The target was a chalcone isomerase domain-containing protein from Gammaproteobacteria.

Target sequence: MIYKVSFLLIALMSVKQTFAEELTTAPLYKQYDSWSYDHYRVITNNTRTLWFVDYYAISHRQNAQGDNALILTFIPDKLTQQKVRTATIEALEGSNLGINIHDPSIQKLANSLSVSLVKGDVIAIIYNGKSMQVQHNSDVIYQARSTSQQSMALSNIWLGESPVDDLL

Starting minibinder sequence: SKGLEKIKEYYKSLKSEKDRELFEKAYKRFQKFIEKKGLSPEEIEELMKIFLKKIKKILEFFN

Modelled complex:
């Protein structure tokens, strides 16, 4: 009871704590059916590294319409929610020239993607022409229009003009 | 070299076998990277210092 009111007050006083409150909104996406990507043909498989250390395997796939899917399989034993959030914001900022990382839509994306990860966890980022869906181990954690700025910014991390790695 | 000695010192300090395995793989890749570049001894020494600084941060990130 009191904690719900305290969360709202903290959100008004602190941007970081407001974003932490948004990370607890994962139930908003439980109503969405997880999409299959079996019909997306593999274009390229690679491994992203952080200075010679393996980070995740990545599979870039496309369906018949040319829509992309990016399937990440994580290699580290554990990554905390906060480490994932920080890494996501840094990747968005580094791959999207002039992006306003404080924009509410960018923050909502980063907060929704900020899940703790263990070795073998899969993050699937799937575009279908109308919408973009992100899954963590087949659970939907984010969905938006494919043409939204945050959906386009996300794909730029790997497929844009300044990707985080020379993988694709 | 001084960079190499510090790298060996750090490797010996690693307590986890997983961390040692990650370090070994990364260092082997780093060695192959510098071999292909035709670098001067001074450039190699600077890259060894950078490698050590970054690998410490990355192993911490993964823990």
């Amino acid at each position: 009871m009191i904690y719900k009111v305290s969360f709202l007050l903290i959100a008004l006083m602190s941007v970081k704590q407001t974003f932490a409150e948004e990370l607890t909104t994962a139930p908003l996406y439980k109503q969405y059916d997880s999409w299959s990507y079996d019909h997306y043909r593999v274009i390229t498989n690679n491994t992203r590294t952080l200075w010679f250390v393996d980070y995740y395997a990545i599979s870039h796939r496309q369906n018949a319409q040319g829509d992309n899917a990016l399937i990440l399989t994580f290699i580290p034993d554990k990554l905390t929610q906060q480490k994932v959030r920080t890494a996501t914001i840094e990747a968005l900022e580094g791959s999207n020239l002039g992006i306003n990382i404080h924009d509410p839509s960018i923050q909502k994306l980063a907060n929704s993607l900020s899940v703790s990860l263990v070795k073998g966890d899969v993050i699937a980022i799937i575009y279908n022409g109308k919408s973009m869906q992100v899954q963590h181990n087949s659970d939907v954690i984010y969905q938006a229009r494919s043409t939204s700025q945050q959906s386009m910014a996300l794909s730029n991390i790997w497929l844009g003009e300044s990707p985080v790695d020379d993988l694709l | 070299s001084k960079g190499l000695e510090k790298i060996k010192e750090y490797y010996k300090s690693l307590k986890s076998e997983k961390d040692r395995e990650l370090f070994e793989k990364a260092y082997k890749r780093f060695q192959k990277f510098i071999e292909k570049k035709g670098l001067s001894p001074e450039e190699i020494e600077e890259l060894m210092k950078i490698f050590l600084k970054k690998i410490k941060k990355i192993l911490e990130f993964f823990n």

Nothing was tested at the bench, and every structure and effect on binding described here was computed.

Following K25Y/R29F in the binder, the complex with the target was predicted to be far less stable. In the parent sequence, K25 and R29 of the second helix both formed salt bridges with target D54. R29 also lay against target F52 and hydrogen-bonded to its backbone. The mutant could not be placed on the target with confidence. Aromatic rings cannot supply the positive charge that complements an aspartate, a likely reason for the loss, although the share due to each edit was unknown. Both edits were discarded.

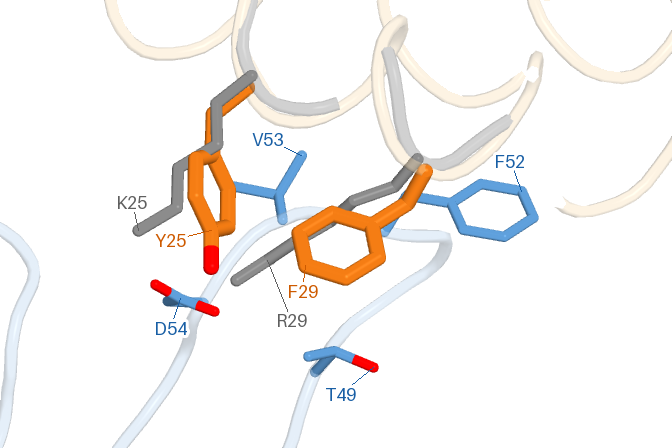
Binder edits K25Y/R29F overlaid on the parent's pose near target F52, V53 and D54, with old side chains in gray, new ones in orange and target residues in blue. These views use one predicted model apiece and draw its polar contacts as dashes; the discussion ignores those that don't recur across predictions.

A26T was expected to lower affinity for the target sharply. Binder A26, in the second helix, had rested against the ring of target F52, and with threonine there the model found no reliable binding mode. Threonine adds a hydroxyl and a methyl group close to the backbone and is less suited to helices. The result suggested that F52 fitted too closely to admit the extra bulk, and alanine was kept.

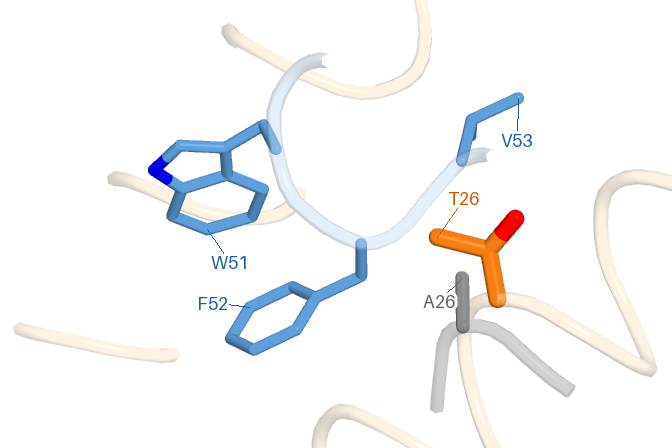
Binder edit A26T beside target W51, F52 and V53.

For the F33L/F62E mutant, the predicted result was a large loss of binding relative to the parent sequence, which was retained. Binder F33 had touched target F52 from the second helix, while F62, at the end of the third helix, had covered target L50, V53, Y55, P76 and L79. The mutant's position on the target was uncertain. Putting a carboxylate against such a nonpolar patch was probably costly, but the smaller side chain at position 33 could also have contributed.

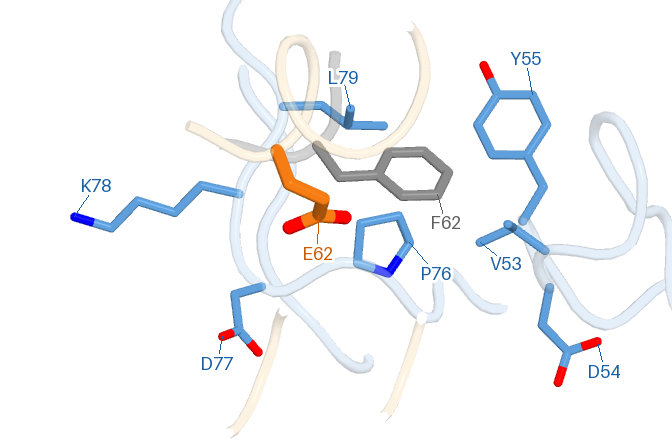
Binder edit F62E overlaid on the parent's pose among target V53, Y55, P76 and L79.

R29N/F61M was predicted to be strongly detrimental to binding and was not carried forward. No dependable complex emerged. Asparagine is neutral and much shorter than arginine, so it could not reproduce the salt bridge from binder R29 to target D54. The other edit removed the ring of binder F61, which had nestled among target L50, Y55, L79, K83 and A87. Either change might have loosened the interface.

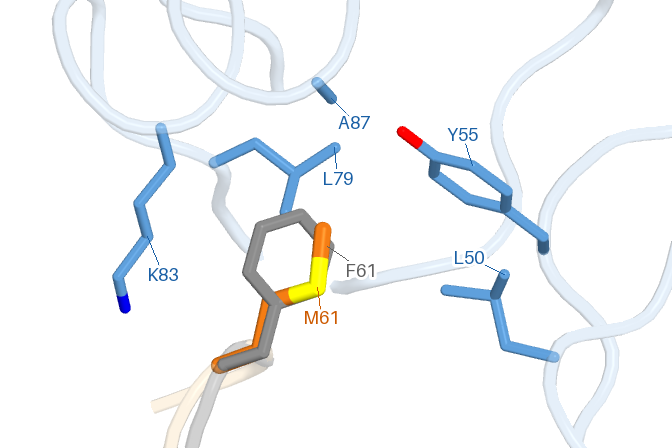
Binder edit F61M overlaid on the parent's pose among target L50, Y55, L79, K83 and A87.

The model estimated that I58W diminished binding. From the binder's third helix, I58 had reached target L50, W51 and V53. Tryptophan kept L50 and W51 but lost V53, and binder F61, one helical turn away, came off target L50. The broad indole apparently fitted less well than the compact isoleucine and disturbed its neighbor, so I58 stayed.

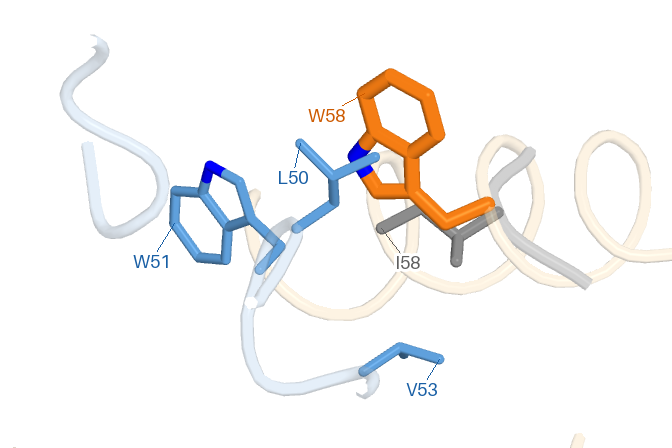
Binder edit I58W beside target L50, W51 and V53.

With E60R, recognition of the target was predicted to continue essentially unaltered. Binder E60, in the third helix, had hydrogen-bonded to target K83 through its backbone, whereas R60 only grazed that lysine. That a charge reversal made so little difference implied that this side chain had no major part in the interface. The parent sequence kept its glutamate.

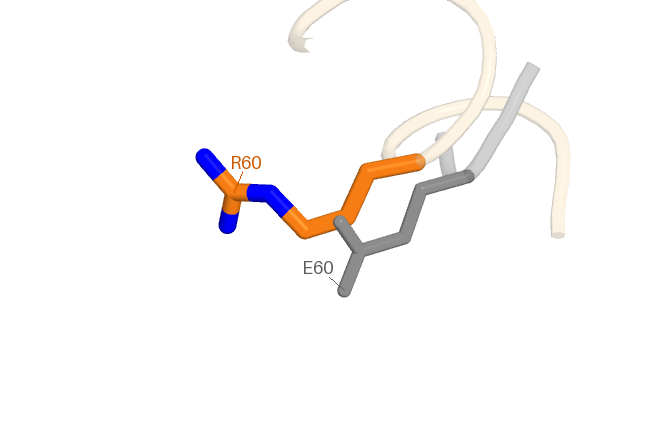
Binder edit E60R, with no target residue near enough to be drawn.

Following F30N, the modelled complex was much less stable, and the edit was rejected. Binder F30 had been one of the second-helix residues gathered around target F52, and the asparagine mutant had no well-defined place on the target. A small polar amide is a poor substitute for a ring pressed against another ring. It may also have weakened the packing between the binder's own helices.

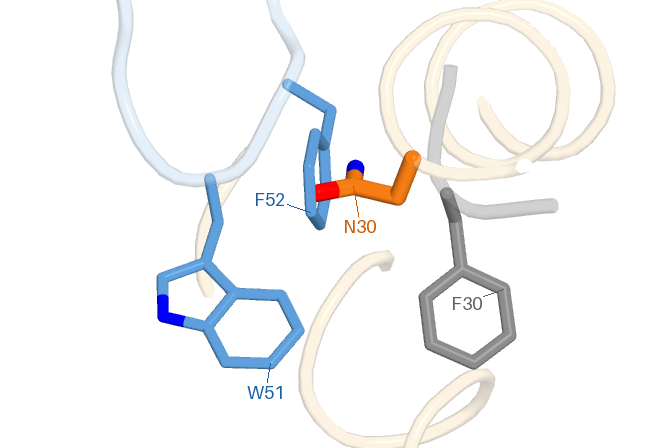
Binder edit F30N overlaid on the parent's pose near target W51 and F52.

I50V in the binder was expected to leave affinity intact. Both isoleucine and valine at this third-helix position made contact with target W51. The two are branched and nonpolar, differing by a single methylene, and that extra carbon appeared to be dispensable. With nothing gained, I50 remained.

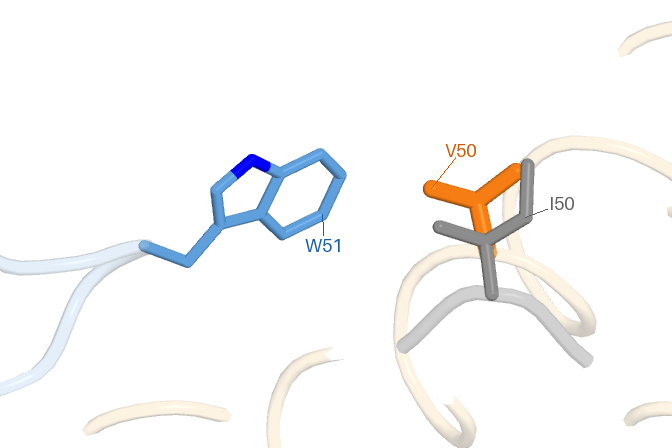
Binder edit I50V next to target W51.

For the L47W mutant, the computed result was a gain in binding over the parent sequence. L47, early in the binder's third helix, had made no consistent contact with the target, but tryptophan reached target W51. Elsewhere, binder K18 ceased to rest against target D77. The longer, flatter side chain probably covered more of the target's indole, outweighing that loss. L47W became part of the parent sequence.

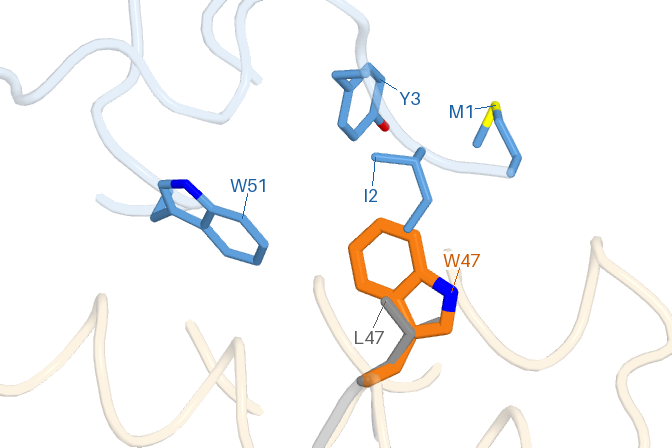
Binder edit L47W with target W51 and the N-terminal residues M1, I2 and Y3.

A26S/R29W was predicted to be severely detrimental to binding, and neither edit was kept. The model could not settle on an arrangement for the complex. Serine put a hydroxyl where the methyl of binder A26 had met target F52, and tryptophan removed the charge with which binder R29 had paired with target D54. Every replacement of R29 had now accompanied a large loss, but always alongside another edit, so the importance of the arginine remained an inference.

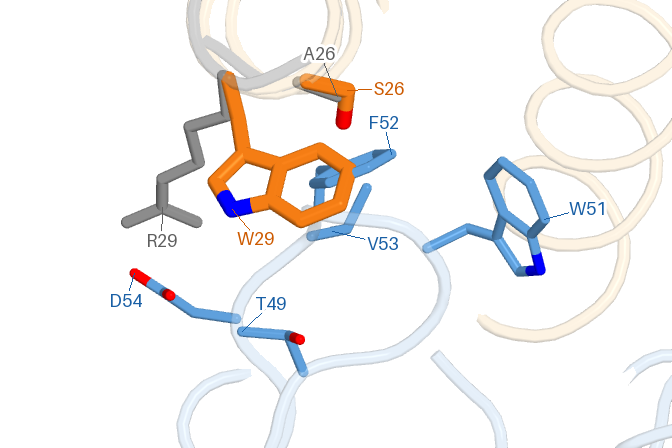
Binder edits A26S/R29W overlaid on the parent's pose near target F52, V53 and D54.

The model estimated that K54A boosted binding. Binder K54, in the third helix, had lain against target W51, and alanine preserved that contact, while binder K18 again settled against target D77. The contacts at position 54 did not themselves explain the gain. Possibly a long, charged, flexible side chain was costly to confine beside W51, and a shorter, neutral one fitted more easily. The parent sequence now carried L47W/K54A.

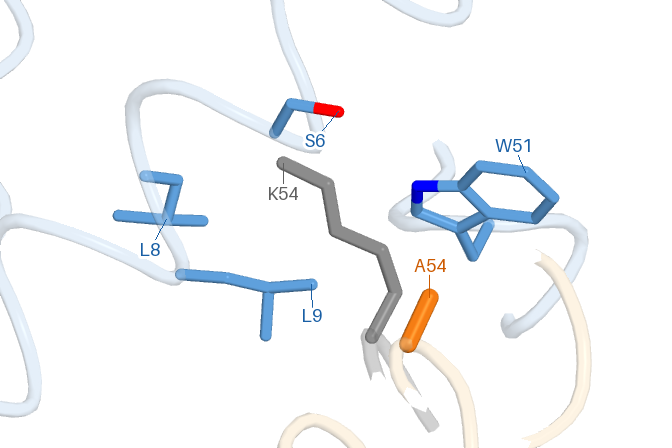
Binder edit K54A with target W51, S6, L8 and L9.

With F62L, recognition of the target was predicted to deteriorate. Leucine still touched target V53 and P76, but no longer reached L50, Y55 or L79 as the phenylalanine had. Nonpolar character alone thus seemed insufficient at this position, where the breadth of a ring was apparently needed to span the patch. F62 was retained.

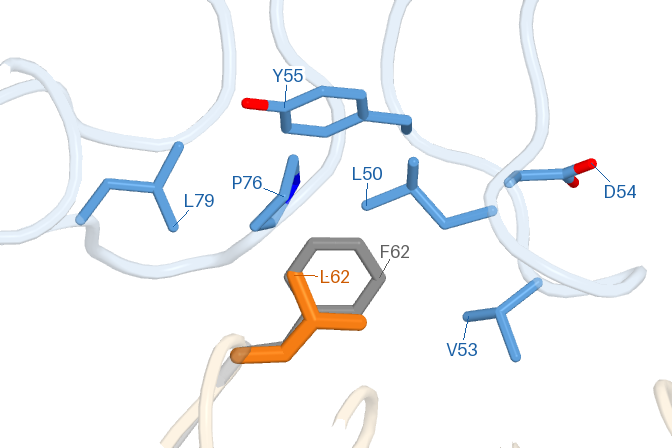
Binder edit F62L among target L50, V53, Y55, P76 and L79.

Following F61M, this time made alone, the complex was computed to be less stable. Methionine touched target L50, Y55, L79 and K83, just as F61 did in the parent sequence, but the hydrogen bond from the binder's backbone to K83 was lost. A flexible chain may have held the end of the helix less firmly than a rigid ring, and the edit was dropped. The loss was milder than with R29N/F61M, which hinted that R29N had done harm of its own, although the parent sequence had changed in between.

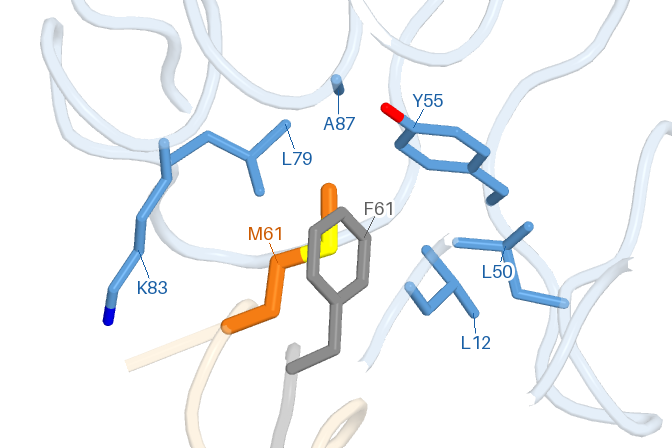
Binder edit F61M among target L50, Y55, L79, K83 and A87.

F51L in the binder was expected to lower affinity. F51, in the third helix, had touched both W51 and F52 of the target, whereas leucine reached only F52. Binder F61 also lost its contact with target L50. The smaller side chain probably filled the space beside the two target rings less completely and let the helix shift. The phenylalanine stayed.

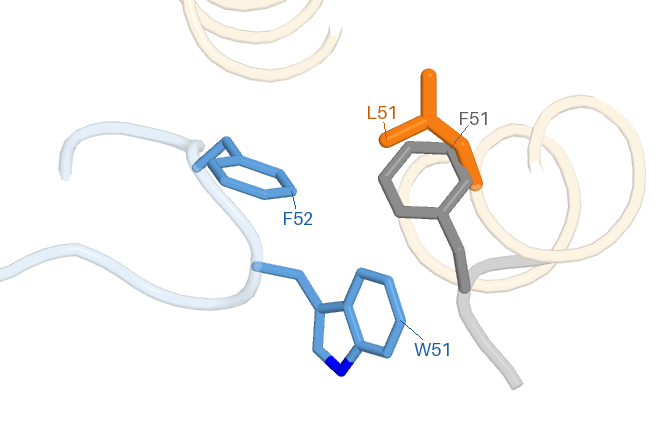
Binder edit F51L beside target W51 and F52.

For the F33W/F62L mutant, the predicted result was a loss of binding relative to the parent sequence. Binder F33, which by now touched target I2 as well as F52, gave way to a tryptophan that met only F52. Binder L62 contacted target V53, Y55 and P76 but missed L50 and L79. Since F62L alone had caused a similar decline, it was enough to account for this one. The pair was set aside.

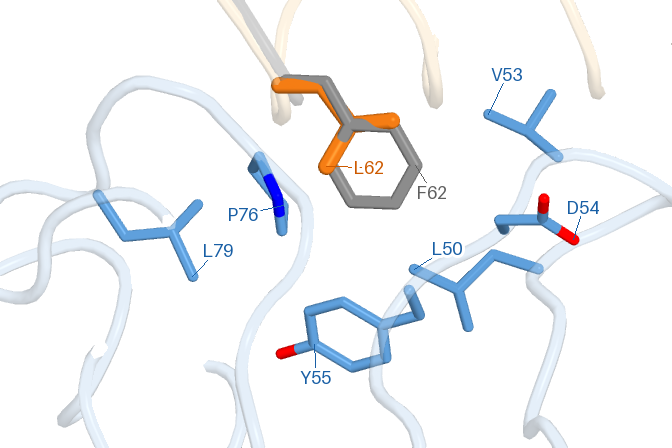
Binder edit F62L among target L50, V53, Y55, P76 and L79.

R20K/F33W was predicted to be neutral for binding. Neither arginine nor lysine at position 20, in the binder's second helix, engaged the target consistently. Binder W33 touched target I2 and F52, as F33 had. The site therefore seemed to tolerate a larger ring without profiting from it, which supported F62L as the main liability in the preceding mutant. The parent sequence was left unchanged.

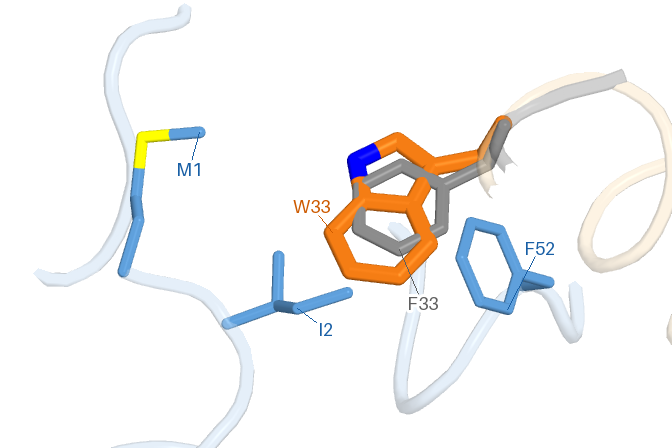
Binder edit F33W with target M1, I2 and F52.

The model estimated that F61V greatly diminished binding. Valine retained contact only with target K83, giving up L50, Y55, L79 and the backbone hydrogen bond to K83. It was presumably too short to reach into the nonpolar patch. The predictions thus ranked phenylalanine above methionine and methionine above valine, consistent with a need for both length and a broad face. F61 was kept.

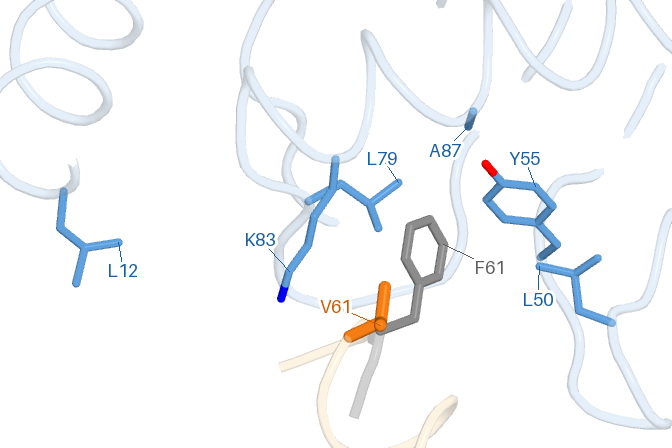
Binder edit F61V among target L50, Y55, L79, K83 and A87.

With L39F/A54N, recognition of the target was predicted to improve. Position 39, in the loop between the binder's second and third helices, had no lasting target contact as either leucine or phenylalanine. Binder N54 stayed against target W51 and added a hydrogen bond to it, while binder K18 once more ceased to rest on target D77. Asparagine, like alanine, is shorter than the original lysine and uncharged, and its hydrogen bond offered a plausible explanation. An effect of L39F on the binder's fold could not be excluded, because neither edit was made alone. Both were carried forward.

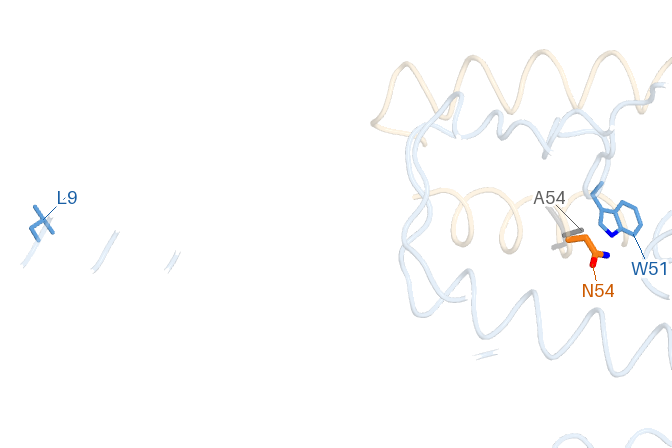
Binder edit A54N beside target W51 and L9.

The best design overall differed from the start by L39F/L47W/K54N. It was predicted to bind far better than the starting sequence, and its interface was modelled with confidence.

Final minibinder sequence: SKGLEKIKEYYKSLKSEKDRELFEKAYKRFQKFIEKKGFSPEEIEEWMKIFLKNIKKILEFFN

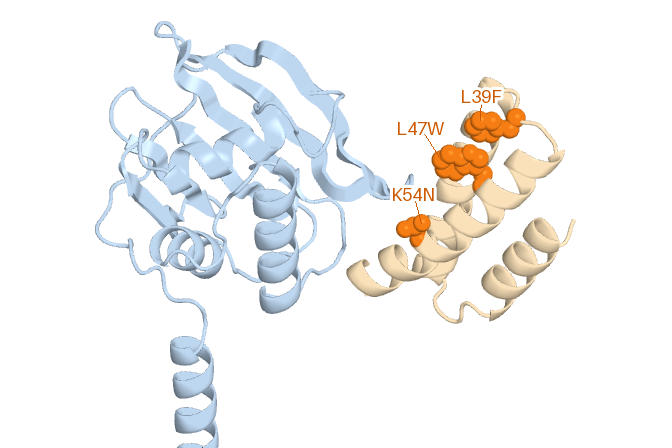
The final complex, with the target in pale blue, the binder in pale orange and the side chains changed by L39F/L47W/K54N as orange spheres.

The predictions favored a binder that enclosed the target's W51 and F52 loop and covered the adjoining nonpolar patch. Around target F52, they favored a small alanine at binder position 26, phenylalanine at 30 and 51, and either phenylalanine or tryptophan at 33. Around target W51, they favored tryptophan at 47, isoleucine or valine at 50, and a short, neutral residue at 54, with a hydrogen-bonding asparagine in the best design. The patch formed by target L50, V53, Y55, P76 and L79 was best served by binder I58, F61 and F62, with the binder's C-terminal backbone hydrogen-bonding to target K83. Arginine at binder position 29 appeared worth preserving for its salt bridge to target D54 and its hydrogen bond to the backbone of target F52. The predictions disfavored added bulk at binder positions 26 and 58, a small polar residue at 30, and giving up the rings at 51, 61 or 62.